Interviewer: The target is the DNA-binding protein H-NS from Paraburkholderia, possibly just one domain: MTKTYKELLAEKRELDARIASAMHVERGKAIATIRDLMAQFDIGAEELVSKMDSRRGPQPAKYRDPESGATWSGRGREPKWLAGKDRETFAI

The starting design is an 85-residue minibinder: MSKPELLIKLNEILSDLKDLAAEAMKVESKDETKEMTANVLAYPVHFIIAVENGDDDSDYYEYLLEQAQERLDEFEEYVEEAENQ

Co-folded model of the target and the binder:
């Protein structure tokens, strides 16, 4: 049974629609949890804006694992390949 | 990570935060729990804002989750110390 190009496109559109629907559900769950916690603790949106680091977008890589090729910007959670080691050894 | 995987991870962090905040209320003041909860929540909120804006920069989403997890780990340590008082 060989599907036509038209049939394959229809199946792709169907799958894409199902994926989009599932993502919408996950987003709705996150929004509901955030809202509930904000209401429970009387947390305002202004408070949350003031707590976030102002940096946005991709950060330039500062460190590189020579074995795997993985990079790290120096921001966020430290990679496992750096844990307990001297960062300067991995500096680019 | 794909965007569906990022949203699933976000919901895992939020679930952990909800559980941790409930534990914190047993050993900390509400004001302390509020402060630590807000420290974590800042990053999920910006995640959702980026999703709403149609941002497709996966490095930014991963950065936000990493920050949220780091704040959550700090909160967990704080609660553990309070429980041992």
């Amino acid at each position: 049974m060989t599907k036509t190009y038209k049939e394959l496109l229809a199946e792709k559109r169907e799958l894409d629609a199902r994926i989009a629907s599932a993502m919408h559900v996950e987003r709705g769950k996150a929004i509901a949890t955030i809202r509930d916690l904000m209401a429970q603790f009387d947390i305002g949106a202004e408070e949350l804006v003031s707590k976030m680091d102002s940096r946005r977008g991709p950060q330039p890589a500062k460190y590189r694992d020579p074995e795997s090729g993985a990079t790290w910007s120096g921001r966020g959670r430290e990679p496992k390949w750096l844990a307990g080691k001297d960062r300067e050894t991995f500096a680019i | 990570m794909s965007k569906p995987e990022l949203l699933i991870k976000l919901n895992e962090i939020l679930s952990d935060l909800k559980d941790l905040a409930a534990e914190a209320m047993k050993v900390e003041s509400k004001d302390e729990t509020k402060e630590m909860t807000a420290n974590v929540l800042a990053y999920p909120v910006h995640f959702i804002i980026a999703v709403e804006n149609g941002d497709d920069d996966s490095d930014y989403y991963e950065y936000l989750l990493e920050q949220a997890q780091e704040r959550l780990d700090e909160f967990e340590e704080y609660v553990e110390e309070a429980e041992n008082q």

Where do they meet?

Designer: Mainly along a helical stretch of the target, where M23, A30, I31, I34, L37, F41, I43, L48 and M52 offer nonpolar surface, flanked by charged E26, R27, E47 and K51. The binder's first two helices cover most of it. All structures and effects here come from computational prediction, not measurement.

Interviewer: The first step changes the binder's second helix: P to Y at position 44 and I to E at position 48. What happens?

Designer: Predicted binding is reduced. Y44 reaches target A30 as well as I34, while E48 trades packing against target I31 for a salt bridge with R27. Some contacts of the binder's first helix also disappear. The new charge pair may not repay the lost nonpolar contact, though either substitution could be responsible. The starting sequence remains the working design.

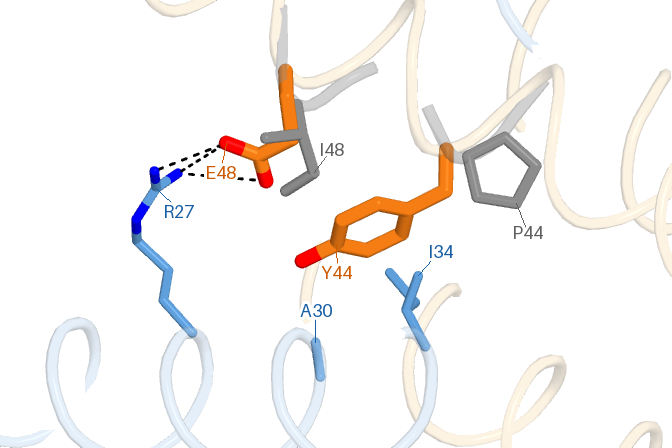
Substitutions at 44 and 48 near target R27, A30 and I34, with the old binder overlaid on the new pose, old side chains gray, new ones orange and target residues blue. Here and below, any dashes link polar atoms that lie close in one sampled model; the description keeps to bonds found in a majority of the models.

Interviewer: What about K to R at position 30, V to L at position 51 and E to D at position 52?

Designer: A predicted gain, and all three enter the working design. R30 still lies against target F41, and its guanidinium group adds a hydrogen bond to the backbone of Q40. L51 keeps the packing on target R27, and the shorter D52 keeps the salt bridge to it. The added hydrogen bond may help, but its effect isn't isolated.

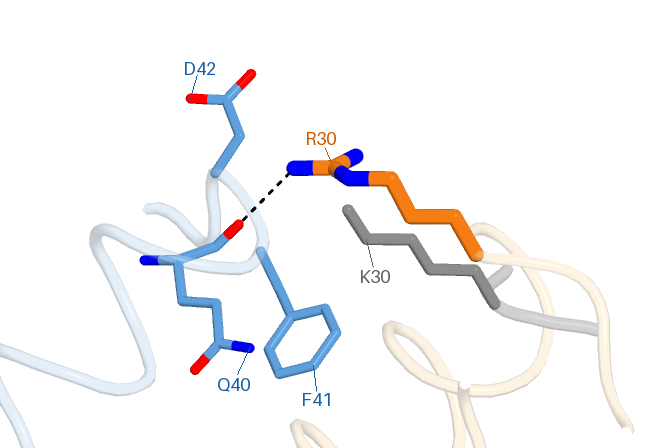
K to R at position 30, beside target Q40, F41 and D42.

Interviewer: Next, K to L at position 3, in the first helix, and H to M at position 46, in the second?

Designer: Predicted affinity is higher, so both are carried forward. L3 meets target M23, as the lysine does, while M46 keeps the contact with target M52 and extends to D53. Each puts a nonpolar side chain against a methionine, plausibly a better match than a charged or polar one.

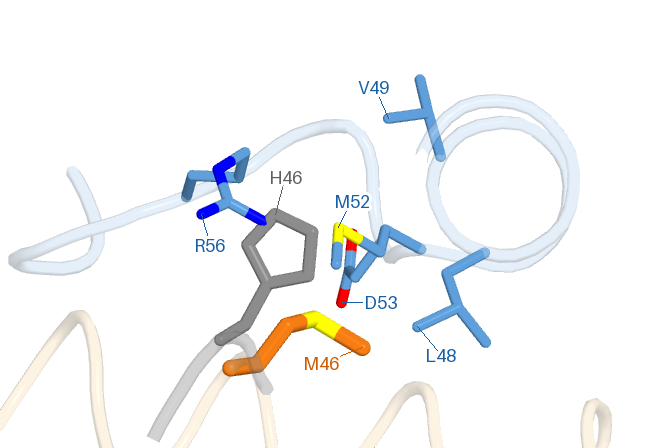
H to M at position 46, with target L48, M52 and D53.

Interviewer: And L to H at position 7 with I to F at position 48?

Designer: The pair is predicted to be harmful. H7 retains target M23 and R27 but loses E26. F48 spreads from target I31 onto R27, A30 and I34, while the binder's V45 and L51 lose their contacts with I34 and R27. The ring may be displacing its neighbors more than adding to them.

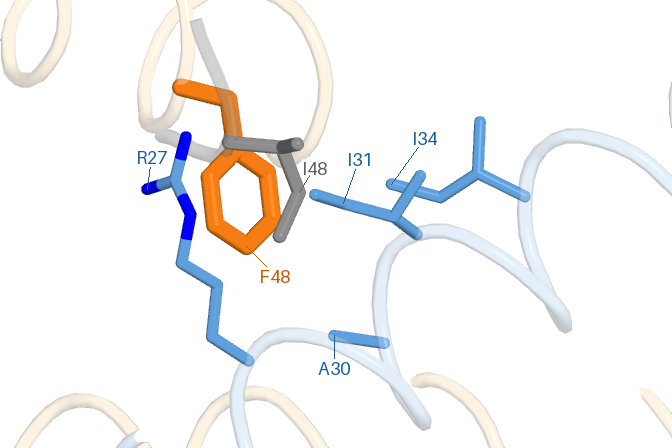
I to F at position 48, among target R27, A30, I31 and I34.

Interviewer: Suppose we take P to Y at position 44, L to K at position 51 and, in the third helix, Y to D at position 63?

Designer: That brings a large predicted loss. Y44 again adds target A30, but the binder's I48 leaves I31 and its N11 loses a hydrogen bond to the A30 backbone. K51 gives up packing on target R27, perhaps through charge repulsion. Position 63 only grazes the target, at D53 before and G76 after. Both steps with Y44 fare poorly, though neither tests it alone.

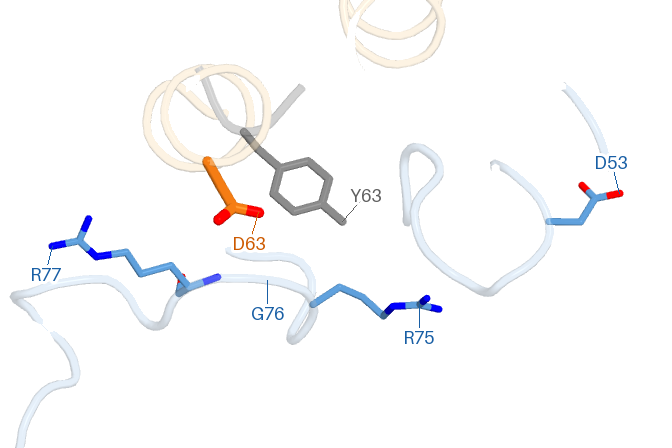
Y to D at position 63, with target D53, R75 and G76.

Interviewer: How about K to M at position 34, Y to V at position 60 and Y to W at position 63?

Designer: Predicted binding is essentially unchanged, and the working design stays. M34 preserves packing on target F41 and I43 but gives up the salt bridge to E47 and the hydrogen bond to the D42 backbone. V60 loses target R75, while W63 settles against R56 and G57. Either those polar bonds are dispensable or the changes offset each other.

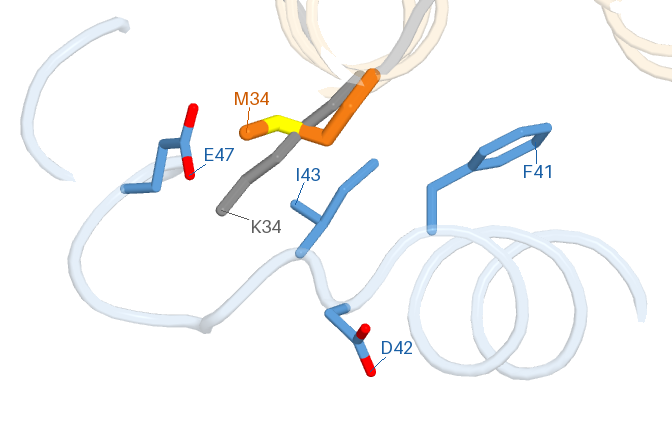
K to M at position 34, near target F41, D42, I43 and E47.

Interviewer: Then R to S at position 30, D to E at position 52 and Y to A at position 63?

Designer: Predicted affinity is lower. Little serine loses both of arginine's partners, target F41 and the Q40 backbone, which is a plausible cost. E52 still pairs with target R27, and position 63 remains marginal, brushing P60 instead of D53. The binder also shifts on the target, making blame harder to assign.

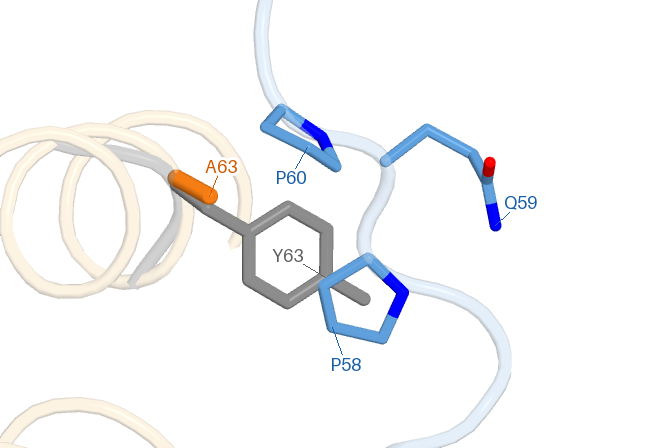
Y to A at position 63, near target P58, Q59 and P60, with the old binder overlaid on the new pose.

Interviewer: What follows from N to S at position 11, R to F at position 30 and V to A at position 45?

Designer: Together they are predicted to be neutral, and none is kept. S11 holds a hydrogen bond to target E26 but loses those to the backbone of E26 and A30. A45 loosens contact with target I34 and M52. F30 drops the bond to target Q40 yet still covers F41, so reaching that ring may matter more than the hydrogen bond.

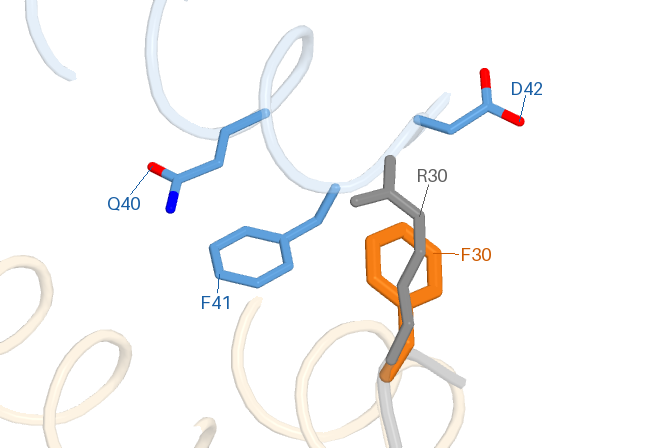
R to F at position 30, beside target Q40, F41 and D42.

Interviewer: And L to Y at position 17 with Y to L at position 60?

Designer: Predicted binding is reduced. Y17 touches target L37 just as leucine does, and position 60 moves from target R75 to P58. Tyrosine might fit less neatly against L37, but the contacts don't clearly explain this result.

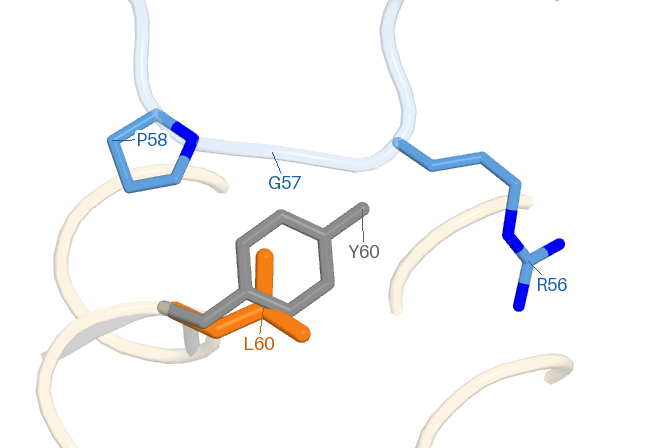
Y to L at position 60, near target R56, G57 and P58, with the old binder overlaid on the new pose.

Interviewer: In the second helix, A to D at position 38 and A to Y at position 42?

Designer: These are predicted to be deleterious. D38 keeps alanine's contacts with target I43 and K51 and forms a salt bridge to K51, but sits close to negatively charged E47. Y42 leaves target K51 for M52 and R55. The binder's T37 and N39 lose packing on I43 and K51, so crowding and repulsion may both contribute.

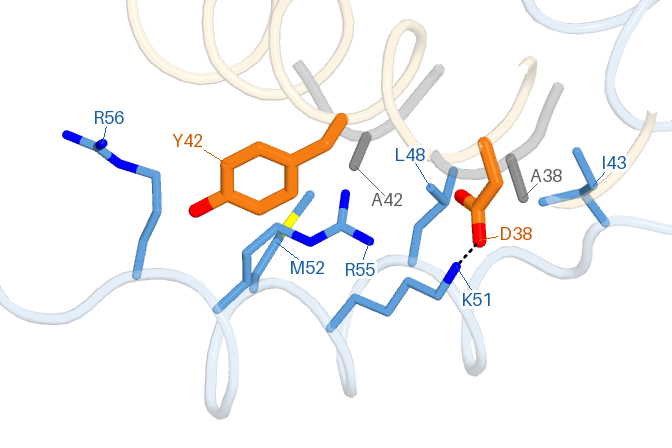
Substitutions at 38 and 42, with target I43, K51, M52 and R55.

Interviewer: What of P to V at position 4, L to Q at position 7 and A to W at position 38?

Designer: Predicted affinity is much lower. V4 stays on target M23, whereas Q7 loses M23 and R27, keeping only E26. W38 adds target E47 and L48 to alanine's contacts, but the binder's T37 and N39 lose the same packing as with aspartate. That recurrence suggests limited room at 38, although Q7 may share the blame.

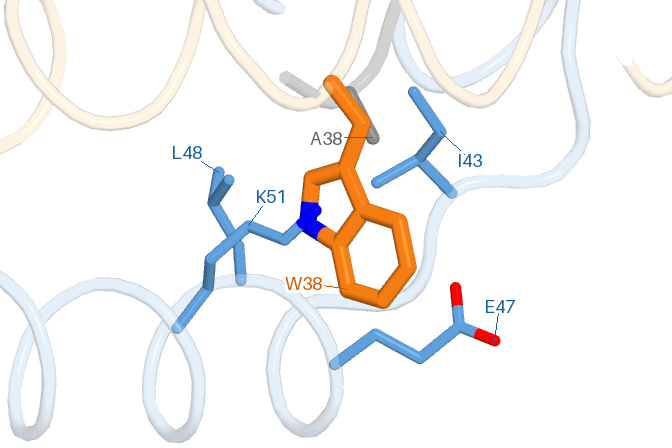
A to W at position 38, among target I43, E47, L48 and K51.

Interviewer: Now L to W at position 3 and I to V at position 49?

Designer: A predicted loss. W3 finds only target M23, leucine's existing partner, and the binder's L7 slips off R27. V49 loses a faint contact with target R56. The large ring seems to buy nothing, though these small contact changes leave the cause uncertain.

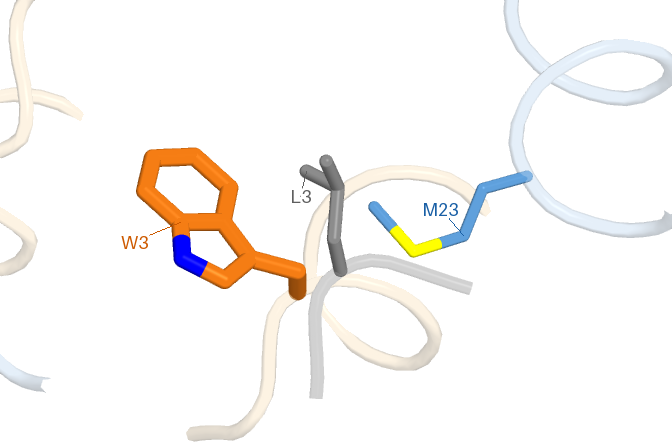
L to W at position 3, against target M23.

Interviewer: And L to G at position 3 with L to E at position 41?

Designer: This combination is predicted to be harmful. Glycine hardly reaches target M23. E41, in the second helix, keeps target I34 but loses L37, and the binder's P44 comes off I34. Placing a carboxylate on nonpolar surface usually costs hydration without compensation, so both substitutions are suspects.

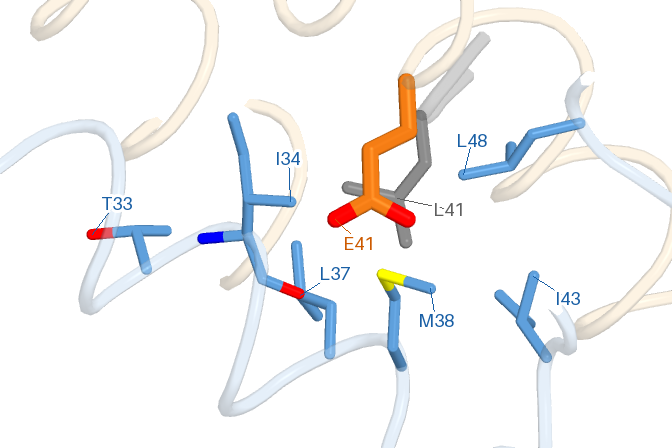
L to E at position 41, near target I34, L37 and L48.

Interviewer: What about L to I at position 14, A to M at position 21 and D to R at position 52?

Designer: Predicted binding is sharply reduced. In the first helix, I14 retains target A30, T33 and I34, and M21 adds L37 to its contact with F41. R52, however, loses the salt bridge to target R27 and holds nothing else steadily. Charge reversal is the likeliest explanation, though the others could disturb the fit, since the binder's V45 also leaves I34.

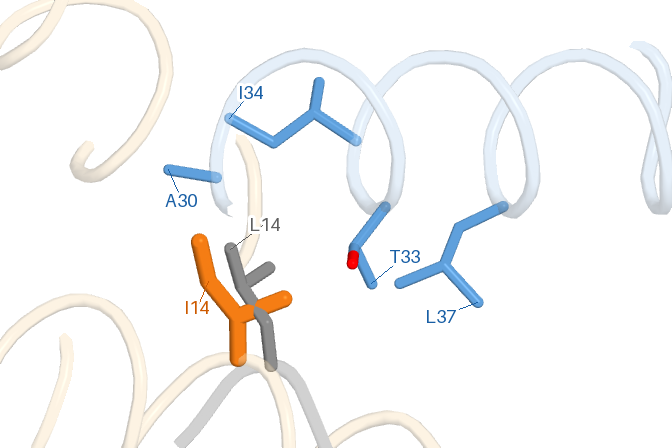
L to I at position 14, with target A30, T33, I34 and L37.

Interviewer: How do L to G at position 10 and E to R at position 35 fare?

Designer: They give a predicted loss. R35 replaces a salt bridge to target K51 with a glancing contact between like charges. G10 loses only a light touch on target A30, but glycine may destabilize the first helix. The binder's N39, P44 and L51 shed packing too.

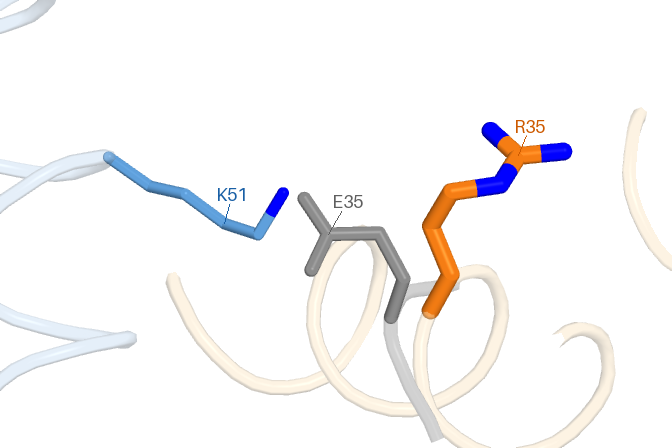
E to R at position 35, beside target K51.

Interviewer: And P to L at position 4, L to A at position 7 and E to L at position 28?

Designer: Predicted binding is improved, and all three join the working design. L4 extends from target M23 onto A22. A7 releases target E26 and R27 but keeps M23, while loop position 28 has no stable contact before or after. A smaller residue at 7 may let the helix seat better, as the binder's N11 now reaches target K29, but no single substitution can claim the gain.

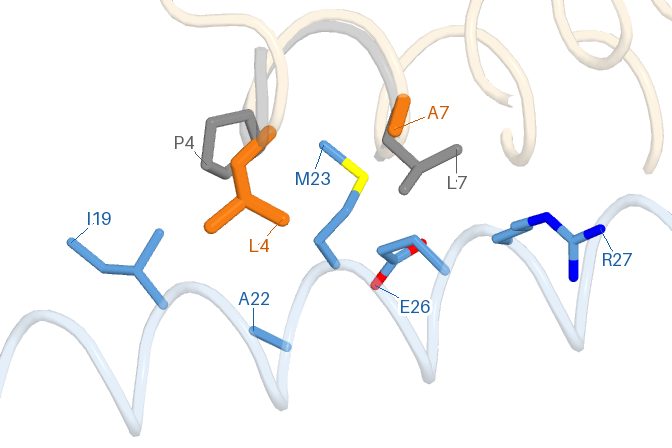
Substitutions at 4 and 7, with target A22, M23, E26 and R27.

Interviewer: Which design comes out best overall?

Designer: This one, with a confidently modelled interface and predicted binding far above the start: MSLLELAIKLNEILSDLKDLAAEAMKVLSRDETKEMTANVLAYPVMFIIALDNGDDDSDYYEYLLEQAQERLDEFEEYVEEAENQ

It carries L3, L4, A7, L28, R30, M46, L51 and D52.

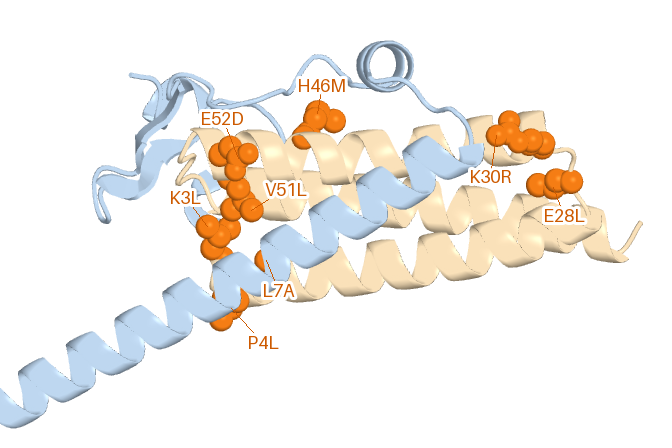
The final complex, with the target pale blue, the binder pale orange and side chains differing from the start as orange spheres.

Interviewer: So what does this target want from a binder?

Designer: The predictions favor closely fitted nonpolar side chains, with the caution that every step combines substitutions. Binder L3, L4 and A7 cover target M23. Binder L14, L17, L41, P44 and I48 cover the stretch from target A30 to L37, and M46 meets target M52. Position 30 appears to need enough reach for target F41, from arginine or phenylalanine, while alanine suits 38.

They also favor acids at binder positions 52 and 35, facing target R27 and K51. The hydrogen bonds of binder N11 and K34 persist in the best design but look more negotiable. Designs fare worse with positive charge at 35, 51 or 52, acids at 38, 41 or 48, glycine at 3 or 10, or bulky rings at 3, 38, 44 or 48, even when a ring touches more of the target.